Designing a minibinder for a DUF4488 domain

The target is a DUF4488 domain-containing protein from Aequorivita, possibly one domain of a longer chain: MKHVLVVLMLLPLFSFAQKIDQNYFIGKWVAEAKGEGKIEVGFITFTEDGFAFMELDGQILGGKEFITLKEEKASLTYEVNTDAEPIKIDFILTVLSTQEQRSLSCIAKPIDDNTMWFTVNSEEIEITDFTDKNSIVLIKV

The starting binder is a helical miniprotein of 70 residues: MEEEAEKASGRVSFKFQFLLMIFLLFPEFFSEEELQYLLEELRRQAKDEDSEEAFERYAREFEKEIEEAQ

Predicted structure:
């Protein structure tokens, strides 16, 4: 019983089965690549009105309307499927003049309220668990 | 971009994953030379056993994009 008491004191972080909804993802998430003596900072932002931004080294792409590197106007939106396991996040790029679309499927696993595993999805090569060998960690700013 | 390759660790490079996401969303942004460079970096990182899982998954998505562009 004494060892059970110590374990119970450590388990408050698991006291409720949480339901993750798509509001969990709203905000700005940072990833830092430490190692090899270099720090790089990247961001992924999910807005409440359904747009996404991607930022690396101060270069920002995405949002409701932006100019692509091919000088085309585009929009970057996101969709979350919280009923999928792991949670699926789709990014949809729409070229505004033609309405042509391209999508990128990603997967995520919340660690806590402000931290999640995140990687590109592959339906043909599925992961069984998120690790630092197959994904990155995003931290909400 | 090649600096991360020389300082290989047992972890997926954030910069490399971010560039792969950019490529998969914006494949027309990259020249054939840049695509070959990214593919060679994927293959080189896959030789590190700790990165093999990420390489196989990323290479499959990369191949699907090439097929769709045709």
């Amino acid at each position: 019983m004494k060892h059970v008491l110590v374990v119970l004191m450590l388990l408050p972080l698991f006291s409720f089965a949480q339901k993750i909804d798509q509001n969990y993802f709203i905000g700005k998430w940072v990833a830092e690549a430490k190692g090899e003596g270099k720090i790089e900072v990247g961001f992924i932002t999910f807005t409440e009105d359904g747009f996404a931004f991607m930022e690396l080294d101060g270069q920002i792409l995405g949002g409701k309307e932006f100019i692509t590197l091919k000088e085309e106007k585009a929009s970057l939106t996101y969709e979350v499927n919280t009923d999928a396991e792991p949670i699926k996040i789709d990014f949809i790029l729409t070229v505004l003049s033609t309405q042509e679309q391209r999508s990128l499927s990603c997967i995520a696993k919340p660690i806590d309220d402000n931290t999640m595993w995140f990687t590109v999805n592959s339906e043909e090569i599925e992961i069984t668990d998120f690790t630092d060998k197959n994904s990155i960690v995003l931290i909400k700013v | 971009m090649e600096e991360e390759a020389e300082k290989a660790s047992g972890r997926v490079s954030f910069k490399f994953q971010f560039l792969l996401m950019i490529f998969l969303l914006f494949p027309e942004f990259f020249s054939e030379e840049e695509l070959q460079y990214l593919l060679e970096e994927l293959r080189r990182q896959a030789k590190d056993e700790d990165s093999e899982e990420a390489f196989e998954r990323y290479a499959r998505e990369f191949e699907k994009e090439i097929e769709e562009a045709q």

The site lies across the target's strands, which carry hydrophobic residues such as I44, M54, L56, L93, L104 and V120, and extends into more polar loops around K70, S122 and D132. Every structure here, and every judgment of whether binding rises, falls or holds, is computed rather than measured. Each candidate is compared with the working design, the best so far. At first this is the starting binder, which the model cannot place reliably on the target.

Does F18A/F26V weaken or strengthen the binder's association with the target? It is predicted to do neither. Both replacements shrink aromatic side chains in the binder's first helix. With no reliable placement before or after, the tie says little about either position, and both phenylalanines stay.

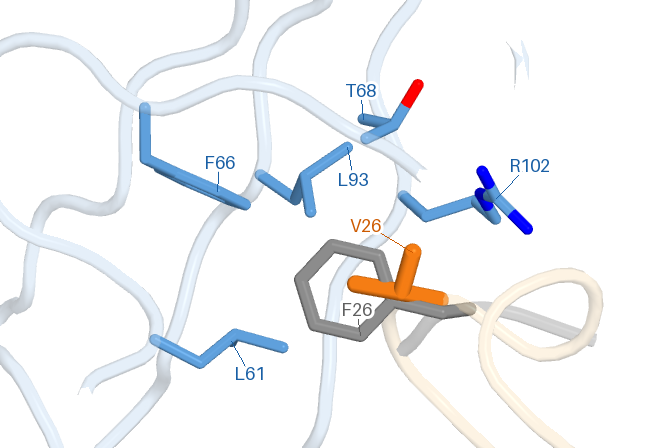
F26V is shown near target L61, F66 and L93, with the old side chain gray, the new one orange and target residues blue. Here and below, any dashes link polar atoms that lie close in one sampled model; the text counts only contacts that most of the models share.

Would the F18M candidate bind less well than the working design? No, it is expected to bind about as well. Methionine is a flexible hydrophobic substitute for the ring, but the binder still finds no definite position, and the replacement is dropped.

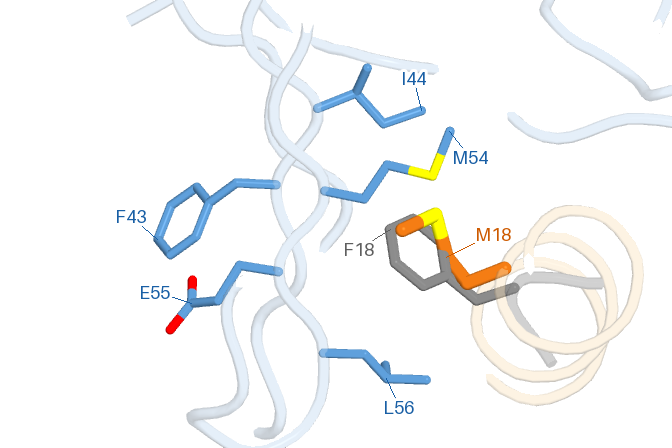
F18M is shown with target F43, I44, M54, E55 and L56.

Does S51L weaken the interaction? No, the modelled interaction is essentially unaffected. A small polar residue in a binder loop becomes hydrophobic, yet the docking remains uncertain. Serine stays.

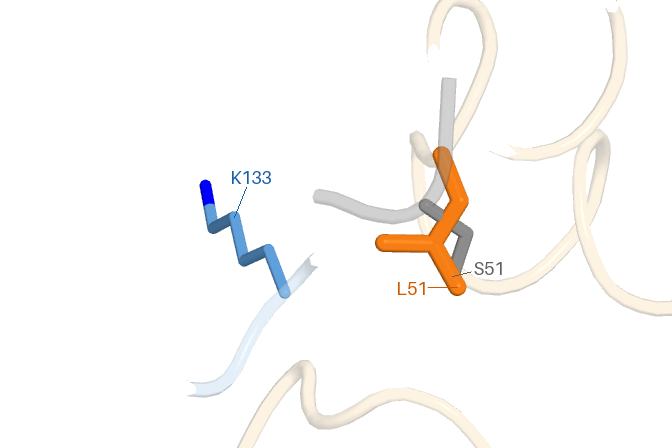
S51L is shown with target K133.

If the binder carried E4K/E53H, would its binding get stronger? No, predicted binding stays about the same. The pair removes negative charge from the binder's opening loop and third helix without settling it on the target, and neither replacement is kept.

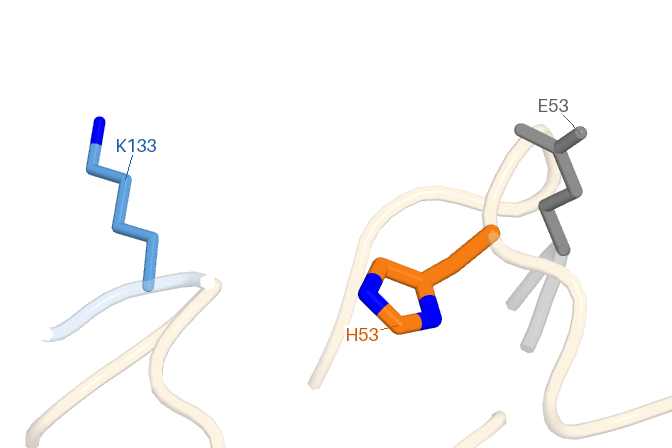
E53H is shown with target K133, the old binder overlaid on the new pose.

In the model, does K64R tighten or loosen the complex? Neither, to any clear degree. This third-helix position keeps its positive charge, and the placement is as unresolved as before. The starting binder remains the working design.

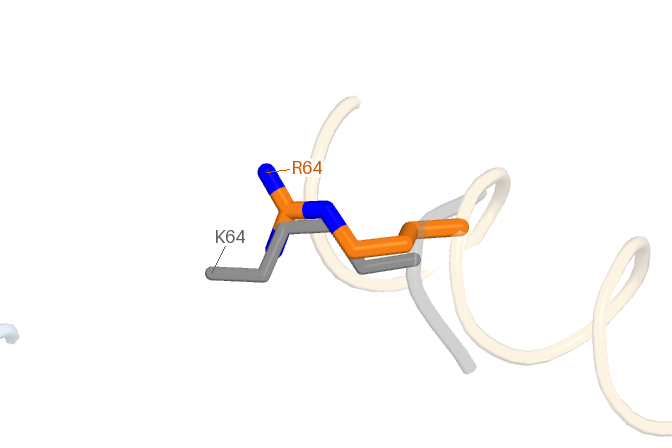
K64R is shown with the old binder overlaid on the new pose and no target residue near enough to draw.

Would E28P tighten or loosen the grip on the target? It is predicted to tighten it greatly, and the binder now takes a well-defined position. The new proline, at the end of the first helix, only grazes target K70, so its contacts do not explain the gain. Proline restricts the backbone and, following binder P27, may shape the helix end so that neighboring hydrophobic residues can meet the target. This candidate becomes the working design.

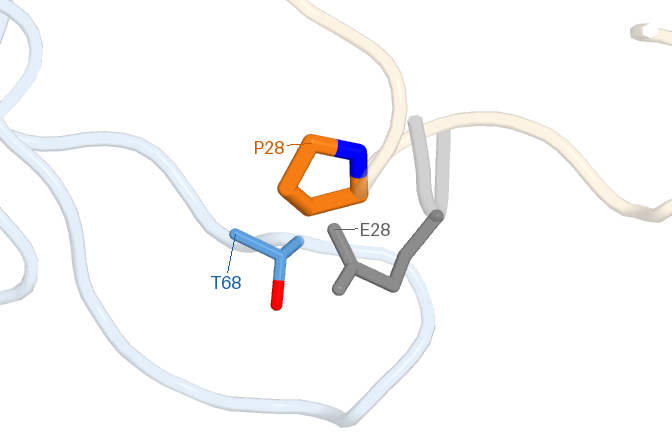
E28P is shown with target T68, the old binder overlaid on the new pose.

Does F26M/P28W weaken or strengthen the association? It weakens it sharply in the prediction, and the defined placement is lost. In the working design, binder F26 rests against target M54, L61, F66, L76 and L93, a hydrophobic patch well suited to a ring. The candidate gives up both that ring and the proline's constraint, so either loss could be responsible. It is discarded.

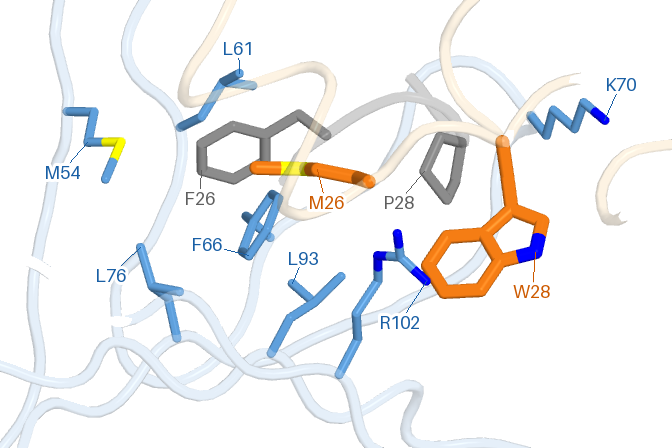
F26M/P28W is shown with target M54, L61, F66, K70, L76 and L93.

Would M21F/P28Y bind less well than the working design? Yes, the model expects far poorer binding and no longer locates the binder reliably. Binder M21 lies among target I44, M54, L104, F118 and V120, where a rigid ring may fit less easily than a flexible chain. But the proline is again removed, which could suffice by itself. Both M21 and P28 stay.

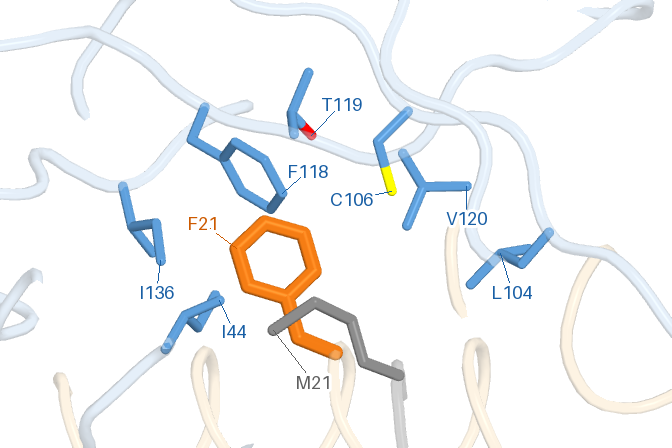
M21F is shown with target I44, L104, F118 and V120.

Does Y58W/E65K weaken the interaction? Yes, the predicted interaction is much weaker, with no dependable docking. In the third helix, binder Y58 lies against target S122, and binder E65 forms a salt bridge with target R102. Lysine would put like charges together, and tryptophan adds bulk beside a target loop. Their effects cannot be separated here, and neither is kept.

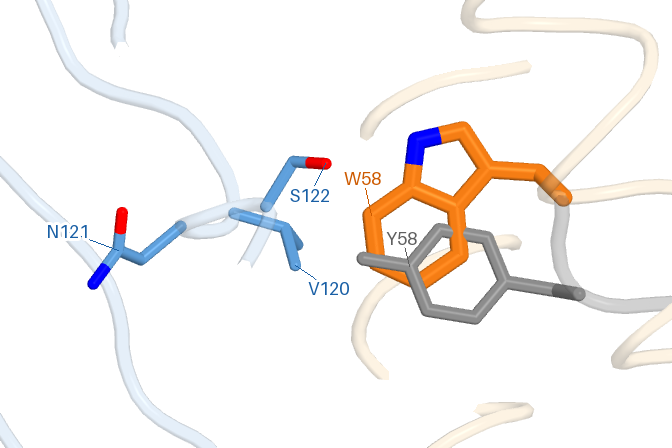
Y58W is shown with target V120, N121 and S122.

If the binder carried K7I/F18L, would its binding get stronger? No, it is predicted to weaken instead. Binder position 7, in a loop, makes no lasting contact with either side chain. Binder F18 covers target G42, F43, I44, L56, I136 and L138, whereas leucine retains only G42 and I44, which suggests that it fills the space less well. Elsewhere, binder F14 leaves target E32 and A33, while binder R11 reaches target K34 and binder L24 gains a backbone hydrogen bond to target R102. The working design stands.

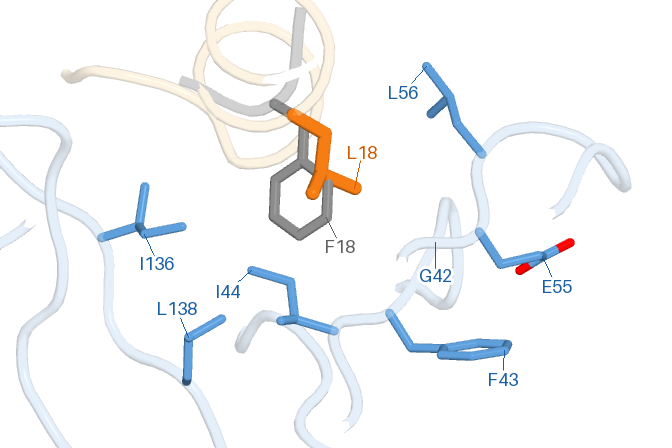
F18L is shown with target G42, F43, I44, L56, I136 and L138.

In the model, does E65Y tighten or loosen the complex? It loosens it severely, leaving the binder's position uncertain. This time the glutamate is replaced alone, and a neutral tyrosine cannot form its salt bridge with target R102. Together with the earlier lysine candidate, this suggests that the charge pair helps anchor the third helix. E65 stays.

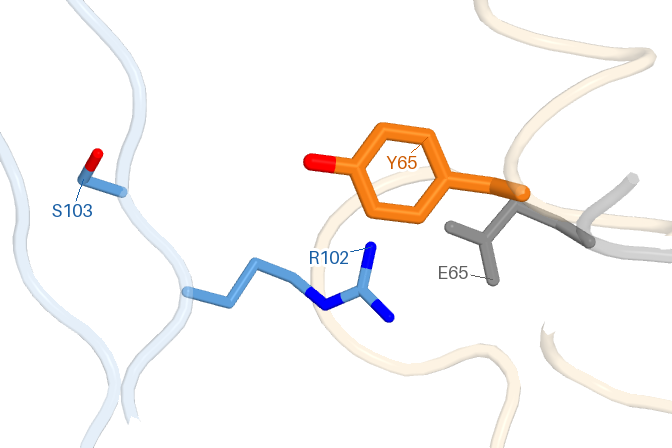
E65Y is shown with target R102 and S103, the candidate overlaid on the earlier design's pose.

Would R11K/V12M tighten or loosen the grip? The prediction is that it tightens. These residues sit in the loop before the binder's first helix, where neither had a steady partner. Now K11 lies against target D132, while M12 makes a backbone-to-backbone hydrogen bond with D132 and rests along target K133, N134 and S135. Securing a free loop plausibly extends the interface, though neither replacement can be credited alone. Both enter the working design.

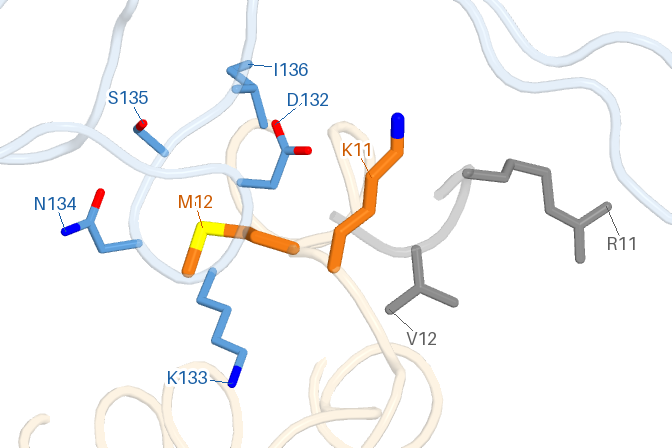
R11K/V12M is shown with target D132 through I136, the old binder overlaid on the new pose.

Does I22L/L24N weaken or strengthen the association? Computed binding falls steeply, and the placement becomes unreliable. In the first helix, binder I22 meets target L56 and L61, and binder L24 meets target L104. Asparagine is a poor chemical match for a leucine partner, although the subtler change of shape at position 22 may also matter. Neither is carried forward.

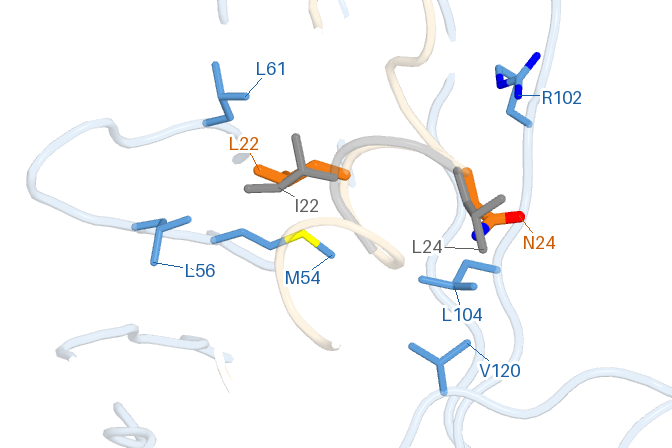
I22L/L24N is shown with target L56, L61, R102 and L104.

Would L20I/Y58R bind less well than the working design? Yes, far less well by prediction, with no settled position. Binder L20 presses on target V120, and binder Y58 lightly brushes target V120, N121 and S122. Isoleucine branches close to the helix backbone and arginine brings a charge, so either might disturb this shared spot, but such modest contacts do not fully explain the drop. The pair is rejected.

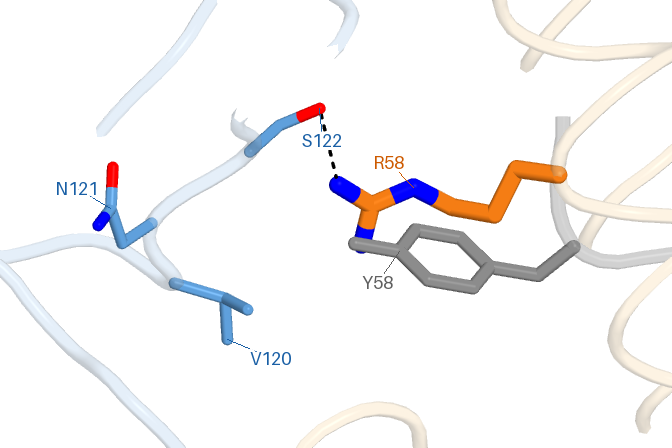
L20I/Y58R is shown with target V120, N121 and S122.

Does Q17E/F18W weaken the interaction? Yes, the modelled interaction weakens greatly and the docking is lost. Binder Q17 hydrogen-bonds to target T119 and the backbone of V120, and also touches target I136. Glutamate lacks the amide's hydrogen-bond donor and brings a charge into the interface, while tryptophan may be too large for the space F18 occupies. Either could account for the result, and both are dropped.

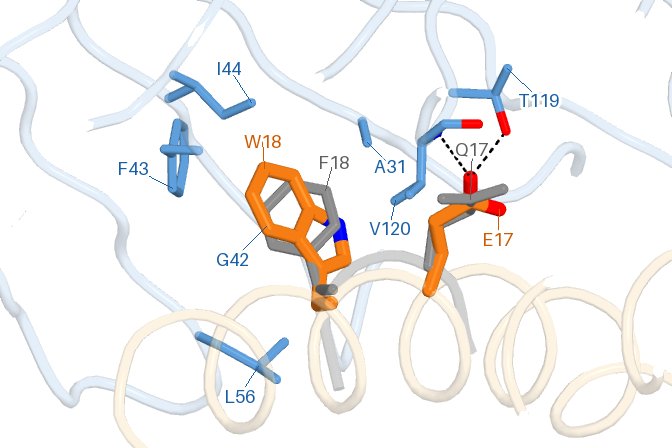
Q17E/F18W is shown with target G42, F43, I44, L56, T119 and V120.

If the binder carried F18V, would its binding get stronger? No, it is expected to become much weaker, without a reliable placement. This replacement isolates position 18. Short, branched valine probably cannot span the surface that phenylalanine covers around target I44, L56 and I136, in keeping with the leucine candidate. The earlier alanine and methionine ties arose when there was no defined interface to lose. Valine is not adopted.

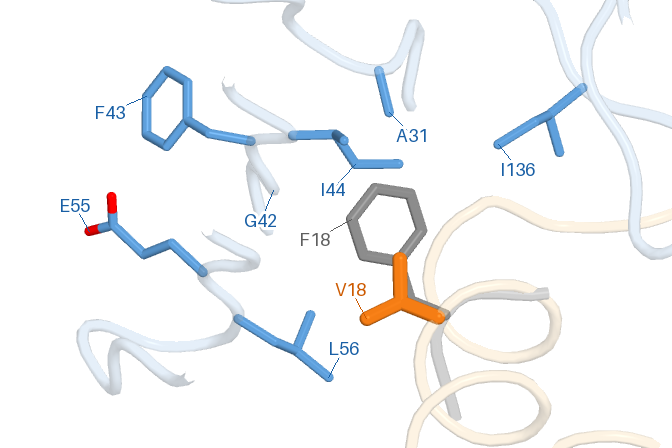
F18V is shown with target G42, F43, I44, L56 and I136.

In the model, does K15R/F18Y tighten or loosen the complex? It tightens it. Binder position 15, in the first helix, keeps its contact with target L56 but loses salt bridges to target E40 and D57. Y18 retains an aromatic ring and shifts toward target M54, E55 and L56, where the more polar surroundings may suit its hydroxyl. In the third helix, binder R57 gains contact with target I127 and N134, and binder E61 hydrogen-bonds to the backbone of target E123. The benefit may come from this wider adjustment and cannot be assigned to one replacement. Both join the working design.

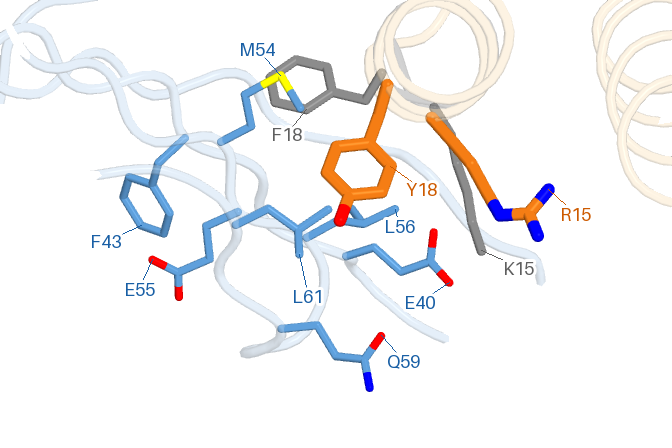
K15R/F18Y is shown with target E40, M54, E55 and L56.

Would F29S tighten or loosen the grip? It is predicted to loosen it greatly. At the end of the first helix, binder F29 spreads over target T68, K70, E72, L93 and V95, while serine reaches only K70. Binder F26 picks up target T68, but binder R57 loses its packing against target S122. Losing the ring's broad hydrophobic cover is the likely cause, and F29 stays.

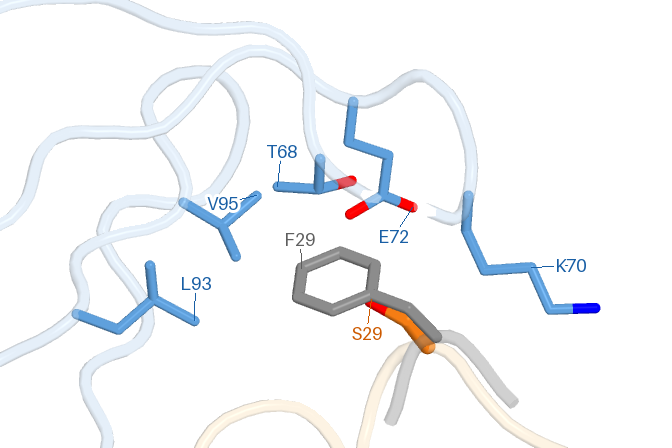
F29S is shown with target T68, K70, E72, L93 and V95.

The best design overall carries R11K/V12M/K15R/F18Y/E28P. It has a well-defined modelled interface and is predicted to bind far better than the start: MEEEAEKASGKMSFRFQYLLMIFLLFPPFFSEEELQYLLEELRRQAKDEDSEEAFERYAREFEKEIEEAQ

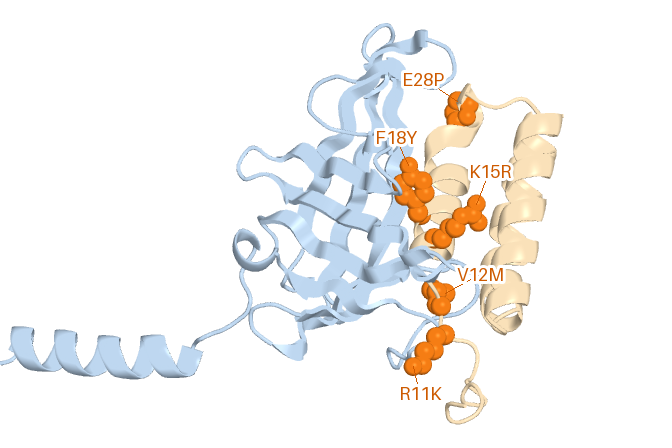
The final complex is shown with the target pale blue, the binder pale orange and side chains that differ from the start as orange spheres.

For this target, the predictions favor a first helix that lays hydrophobic side chains across the strands. Binder F14 covers target I44 and I136, M21 meets target M54, F91, L104 and F118, F26 meets target L61, F66 and L93, and L20, L24 and L25 lie against target V120 or L104. The clearest preferences, each backed by a single replacement, are a phenylalanine-sized ring at binder position 18, a large hydrophobic side chain at 29, proline at 28 and an acidic residue at 65 facing target R102.

The predictions also favor binder K11 and M12 together along the target loop beginning at D132, and R15 together with Y18 beside target L56. Binder Q17 and Y58 supply hydrogen bonds around target T119 and V120, and binder E34 pairs with target K70, though none of these is tested alone. The model argues against shrinking the rings at binder positions 18 and 29, giving up the proline at 28 or removing the negative charge at 65. With less certainty, it also discourages polar residues on the helix's hydrophobic face and new charges near target V120.